The target is the exodeoxyribonuclease 7 small subunit from Bacteroidota.

Target sequence: MDKQLSYTSAFEELQTIVEEIEDGEITVDELSNKVKRAALLIKICKSKLTETEADVNKILEDLDNENLKEDE

Starting binder sequence: SVRERLLRRAEEFVKEVEREAEEEDEAGRFALYLLIQQFLVGFMALRATAKAMGMSDEEYERRFDELVEEYRKRVEKQLEKYRRRR

The predicted pose of the binder on its target:
Amino acid sequence: MDKQLSYTSAFEELQTIVEEIEDGEITVDELSNKVKRAALLIKICKSKLTETEADVNKILEDLDNENLKEDE
Amino acid sequence: SVRERLLRRAEEFVKEVEREAEEEDEAGRFALYLLIQQFLVGFMALRATAKAMGMSDEEYERRFDELVEEYRKRVEKQLEKYRRRR
Repeated sequence: MDKQLSYTSAFEELQTIVEEIEDGEITVDELSNKVKRAALLIKICKSKLTETEADVNKILEDLDNENLKEDE
Repeated sequence: SVRERLLRRAEEFVKEVEREAEEEDEAGRFALYLLIQQFLVGFMALRATAKAMGMSDEEYERRFDELVEEYRKRVEKQLEKYRRRR
């Protein structure tokens, strides 16, 4: 069960696991677990980035309304 | 190795986007930084897949080229979006 992972923590753990997978010095049982963990971490990272993207788009929309729309 | 070459290319791409982001205001820089993070997650997914499936060096580099091209287009789109009012 994953605890409350921040994007930064999830990303760092993902980097480590990907390097372990690439190294290839792990057992078949360990590989299965690490691939499963990597997939979960990818989902977490993508979800948090999607949430942030929505927030950024809203910030940019607010800025447009404040500074840019002067046409009539 | 192909792995080492692609890691260097990814780092160079990130630096190029960071350089463009420095010329933007805070909101534009943040949006480009977000694209960098999306690219890095995509690259890690490709790295894991390449090893898990025994991908040939040629296919790995081809998929990496496609990933970079996709994110280059997204960066261009974001820059265009900030400059276009219509």

None of these binders has been made or assayed, and all structures and effects on binding are computed predictions.

## Mutant 1: K51→N

The mutation K51→N, in helix 2 of the binder, is predicted to impair binding severely. In the starting design, the lysine lies against target I21 and E22 and forms a hydrogen bond to the E22 backbone. With asparagine, the binder cannot be placed reliably on the target, possibly because the short, neutral side chain lacks the reach and charge that suit this acidic site. The starting design is retained.

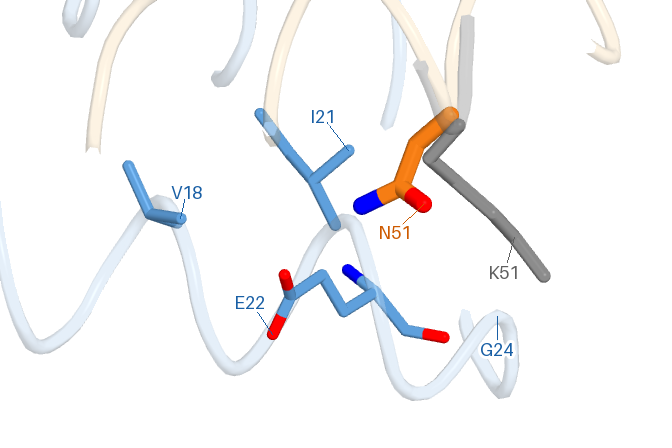
K51→N is overlaid on the starting design's pose, with the old side chain in gray, the new one in orange and target V18, I21, E22 and G24 in blue. Each close-up shows one of several predicted models, with close polar atoms joined by dashes; the description keeps to bonds found in a majority of the models.

## Mutant 2: L34→Y

With L34→Y in helix 2, the modelled interface deteriorates. The leucine sits among target L49, T52 and E53, whereas the tyrosine mutant has no well-defined binding position. A larger, rigid ring with a polar tip probably fits this surface less well than a compact aliphatic group. The binder keeps L34.

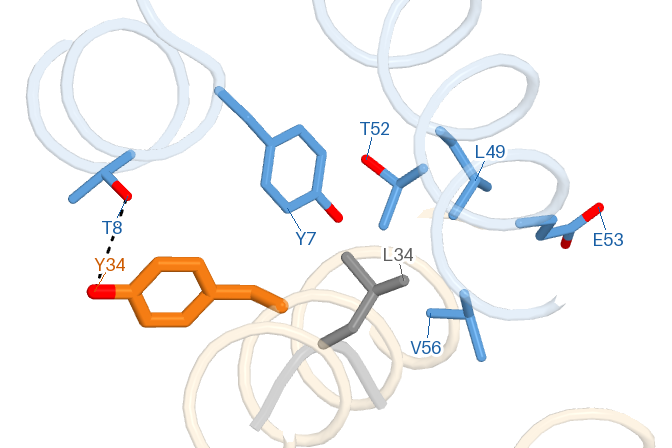
Binder mutation L34→Y is shown with target Y7, T8, L49, T52, E53 and V56.

## Mutant 3: G42→E

G42→E, also in helix 2, is predicted to improve binding. The glycine makes no consistent contact with the target, while the glutamate forms a salt bridge with target K46. This charge pair is a likely source of the gain, and replacing a flexible glycine may also steady the helix. The mutant becomes the best design so far.

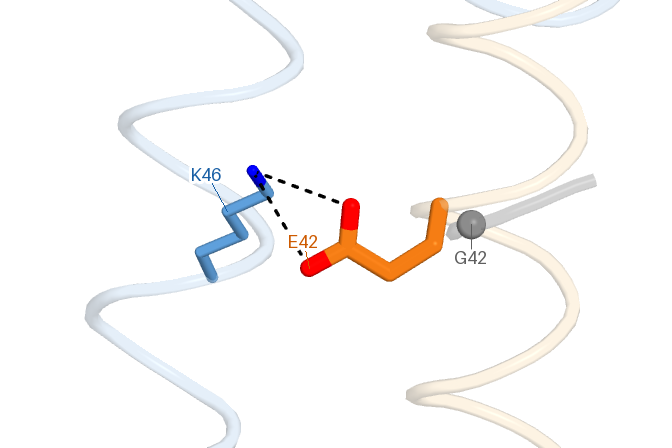
Binder mutation G42→E is shown with target K46.

## Mutant 4: A45→Y/K77→E

The double mutation A45→Y/K77→E is predicted to impair binding. Binder position 45, in helix 2, touches target I42 as either alanine or tyrosine, so the added bulk brings no new partner. Position 77, in helix 3, has no regular target contact before or after its charge is reversed. The contacts do not reveal which mutation is responsible, and neither is kept.

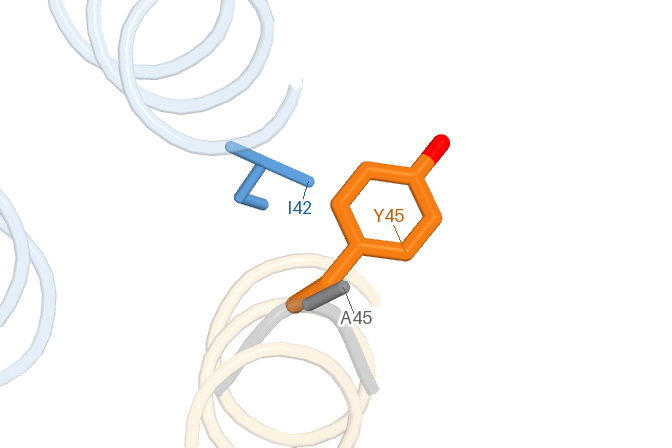
The A45→Y mutation of this pair appears beside target I42.

## Mutant 5: K51→Q

The modelled interface deteriorates sharply with K51→Q. In the best design so far, the lysine rests against target I21 and E22, but the mutant yields no dependable model of the complex. Glutamine is longer than asparagine and fares similarly, which suggests that a neutral amide cannot replace the charge or full reach of lysine. K51 stays in the binder.

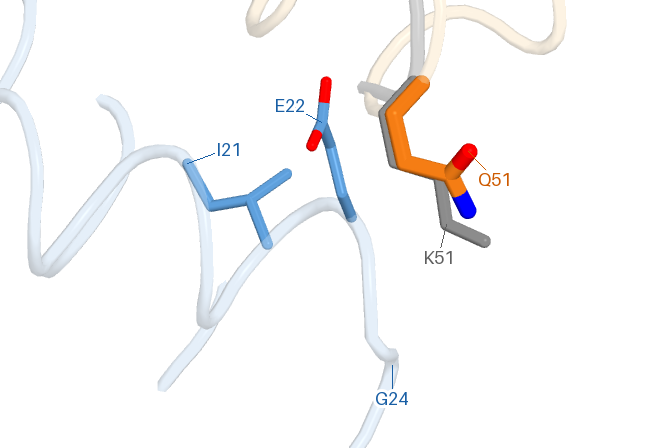
Binder mutation K51→Q is shown with target I21, E22 and G24.

## Mutant 6: R3→G/R47→H

Together, R3→G/R47→H are predicted to impair binding greatly. Binder R3 in helix 1 and R47 in helix 2 each form a salt bridge with target E22, and R47 also lies against target V18. Without them, the binder's placement becomes uncertain. Loss of positive charge around E22 is a plausible cause, although the effects of the two mutations cannot be separated. Both arginines are retained.

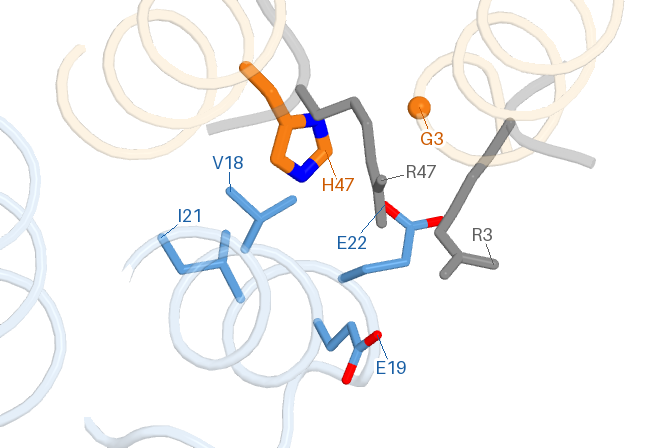
Binder mutations R3→G/R47→H are shown with target V18, E19, I21 and E22.

## Mutant 7: Y82→F

Y82→F, in helix 3, leaves predicted binding essentially unchanged. The tyrosine touches target L60, while phenylalanine, which lacks only the hydroxyl, holds no consistent contact. The tyrosine's contact therefore seems to contribute little in this design. The mutation is not carried forward.

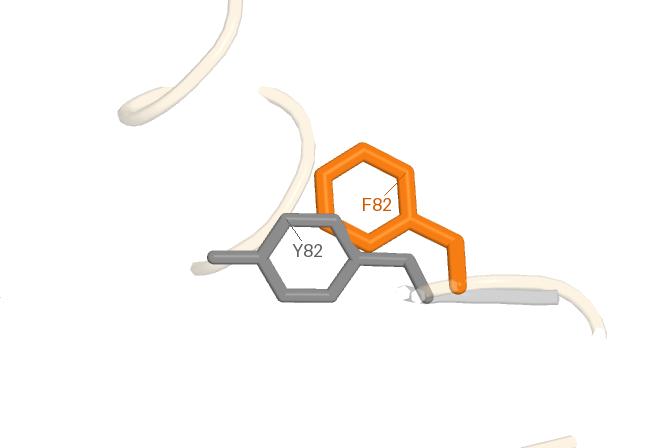
Y82→F is shown with the earlier binder overlaid on the mutant's pose, and no target residue lies near enough to be drawn.

## Mutant 8: Y60→F

With Y60→F in helix 3, the modelled interface holds about level. Binder Y60 only grazes target E22, and the phenylalanine has no regular partner on the target. Elsewhere, binder Y82 loses its contact with target L60. The hydroxyl at binder position 60 appears dispensable, but removing it offers no advantage, so the best design so far stands.

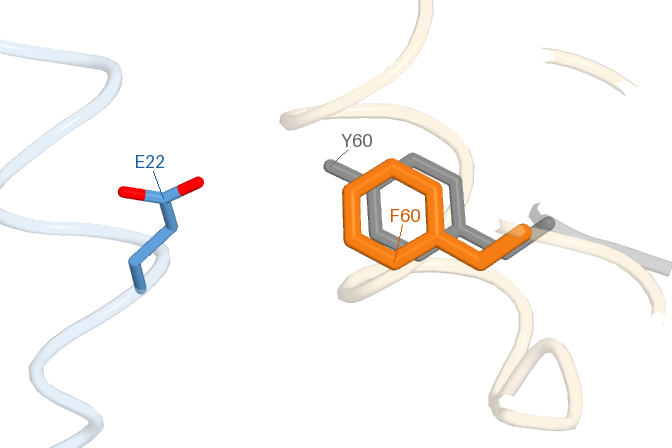
Binder mutation Y60→F is shown with target E22.

## Mutant 9: A27→L/K81→L

The modelled interface improves with A27→L/K81→L. In the best design so far, A27 in helix 2 makes no persistent target contact, whereas leucine reaches target L60. In helix 3, K81 brushes target N57, and its replacement has no steady partner. The hydrophobic contact with L60 offers a possible explanation, but neither mutation is examined alone, so the gain belongs to the pair. Both are carried forward alongside G42→E.

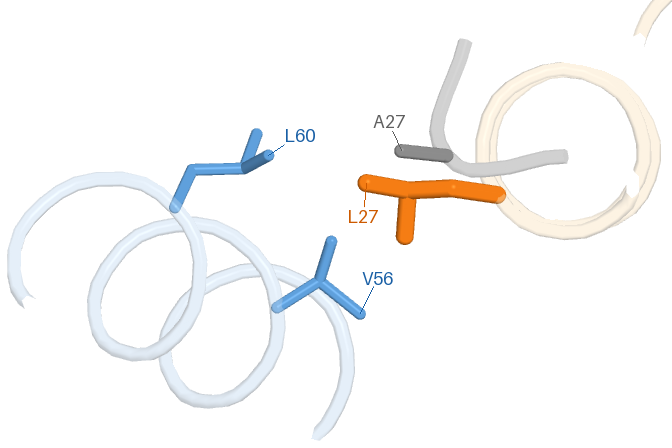
The A27→L mutation of this pair appears with target V56 and L60.

## Mutant 10: R47→Y

R47→Y is predicted to impair binding severely. The arginine lies against target V18 and pairs with the carboxylate of target E22, while the tyrosine mutant cannot be positioned with confidence. Tyrosine offers a nonpolar surface but cannot form a salt bridge. Since binder R3 is still present, the result suggests that R47 matters in its own right, and it is retained.

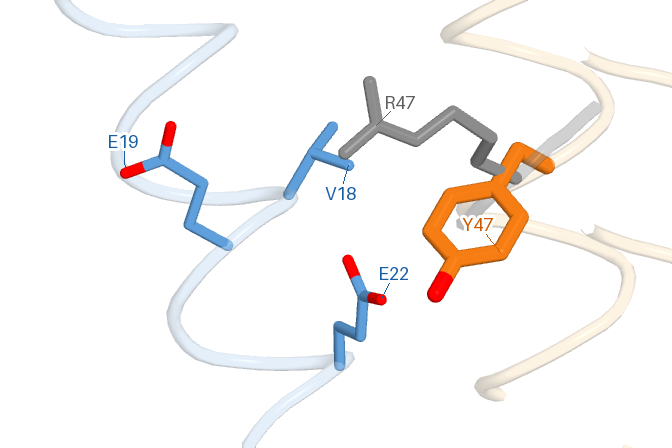
Binder mutation R47→Y is shown with target V18, E19 and E22.

## Mutant 11: Q37→M/Y60→L

Under Q37→M/Y60→L, the modelled interface deteriorates greatly. Binder Q37, in helix 2, hydrogen-bonds to target Y7 and nestles against both Y7 and L49, while binder Y60 only skims target E22. The mutant has no reliable bound arrangement. Methionine cannot reproduce the amide's hydrogen bond, which may explain the loss, although removing the ring at position 60 could also disturb the binder's own fold. Neither mutation is kept.

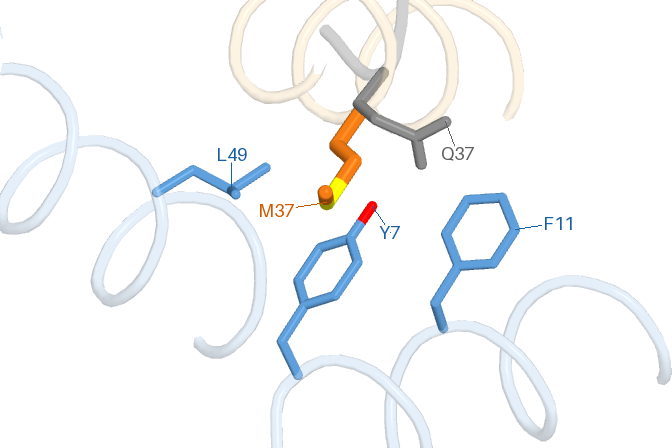
The Q37→M mutation of this pair appears with target Y7, F11 and L49.

## Mutant 12: A48→I

A48→I, in helix 2, is predicted to improve binding. Alanine scarcely reaches target V18 and I21, whereas isoleucine packs against both. The larger, branched side chain probably fills space beside this hydrophobic patch and shields it from water. The mutation joins the best design so far.

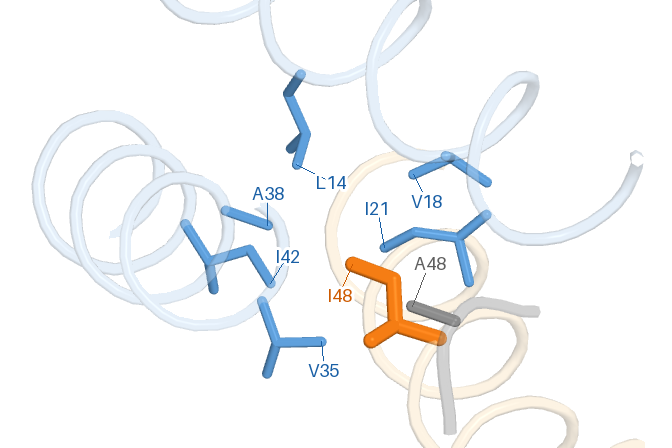
Binder mutation A48→I is shown with target L14, V18, I21, V35, A38 and I42.

## Mutant 13: A45→Y

When A45→Y is made alone, the modelled interface deteriorates sharply. The alanine's glancing contact with target I42 becomes a fuller one, and binder K51 regains a hydrogen bond to the backbone of target E22. These apparent gains do not explain the result, though the bulky ring may be hard to accommodate. Tyrosine is thus unfavorable here without K77→E, and the binder keeps A45.

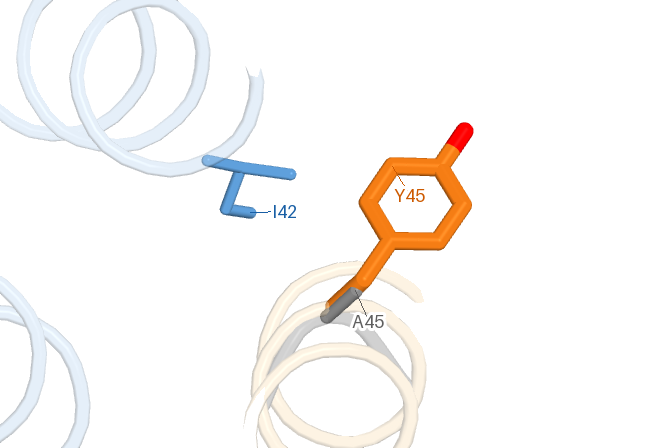
Binder mutation A45→Y is shown with target I42.

## Mutant 14: A45→E

Predicted binding is about the same with A45→E. The glutamate contacts target I42 more fully than alanine does and forms a salt bridge with target K46, but binder E42 loses its own bridge to that lysine. One charge pair appears simply to replace another. The position seems to tolerate a flexible side chain better than an aromatic ring, but the mutation is not adopted.

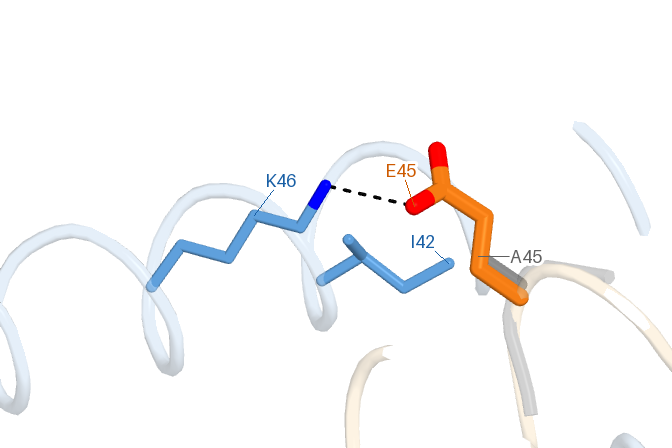
Binder mutation A45→E is shown with target I42 and K46.

## Mutant 15: Y82→L

With Y82→L, the modelled interface improves. Leucine rests against target L60, as tyrosine does. Meanwhile, binder V41 loses contact with target K46, and binder R85 loses a salt bridge with target D64, so the contacts alone do not account for the gain. Given the neutral result with phenylalanine, a smaller aliphatic group may fit beside L60 better than either ring. Y82→L is carried forward.

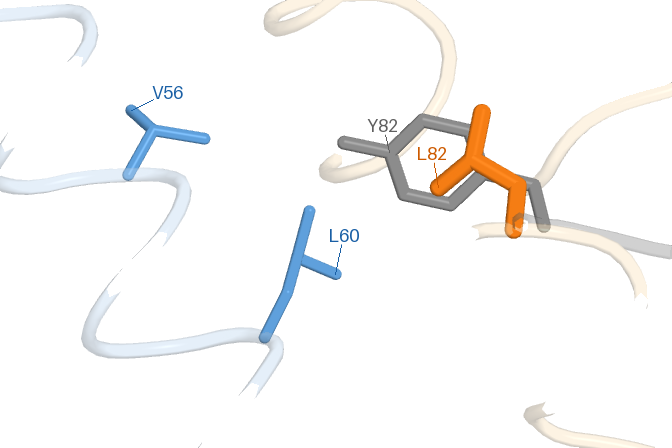
Binder mutation Y82→L is shown with target V56 and L60.

## Mutant 16: Q38→I/K51→H

The helix 2 pair Q38→I/K51→H is predicted to impair binding severely. Binder Q38 touches target L49 and hydrogen-bonds to target E53; isoleucine touches both but cannot make that bond. Histidine at position 51 preserves the contacts with target I21 and E22 and adds a hydrogen bond to the I21 backbone. Binder V41 and I48 also gain contacts with target K46 and V35, respectively. Losing the glutamine's hydrogen bond, the lysine's charge or both may outweigh these additions. Neither mutation is kept.

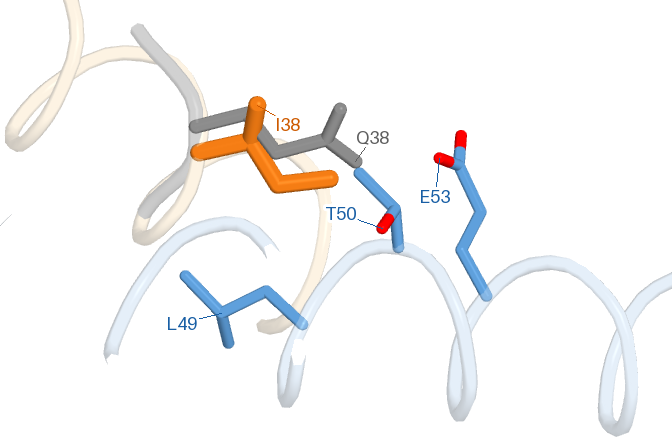
The Q38→I mutation of this pair appears with target L49, T50 and E53.

## Overall best design and the target's preferences

Mutant 15 is the best design of the series. It carries A27→L/G42→E/A48→I/K81→L/Y82→L, and its interface is modelled with confidence and greatly improved over that of the starting design.

Final binder sequence: SVRERLLRRAEEFVKEVEREAEEEDELGRFALYLLIQQFLVEFMALRITAKAMGMSDEEYERRFDELVEEYRKRVEKQLELLRRRR

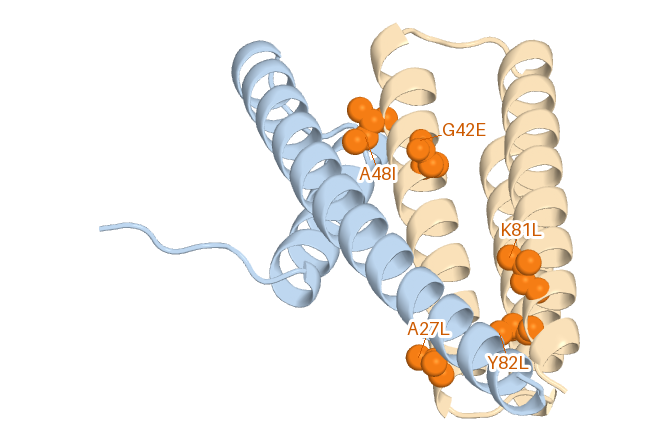
The whole final complex is shown with the target in pale blue, the binder in pale orange and the side chains that differ from the start as orange spheres.

The predictions favor a binder whose helix 2 lays nonpolar side chains along the target's helices. Binder L40, V41 and M44 gather around target F11, I48 covers target V18 and I21, and F30 and L34 meet target T52 and V56. Binder L27 reaches target L60, as do L82 and R85 from helix 3. Medium-sized aliphatic residues are favored at positions 34, 48 and 82, while the support for leucine at 27 comes only from a double mutant.

Around this surface, the predictions favor matched polar partners. Target E22 is best met by long, positive side chains at binder positions 3, 47 and 51, with single mutants supporting the last two. Target K46 suits a glutamate at 42, and a second at 45 adds no net benefit. Binder Q37 and Q38 supply hydrogen bonds to target Y7 and E53, respectively, and binder R74 also pairs with E53.

The predictions disfavor tyrosine at binder positions 34, 45 and 47 and neutral amides at 51. Nonpolar replacements for Q37 and Q38 also warrant caution, although each is seen only alongside another mutation. Added bulk is favored where it appears to fit the target's hydrophobic surface and leaves these polar partners in place.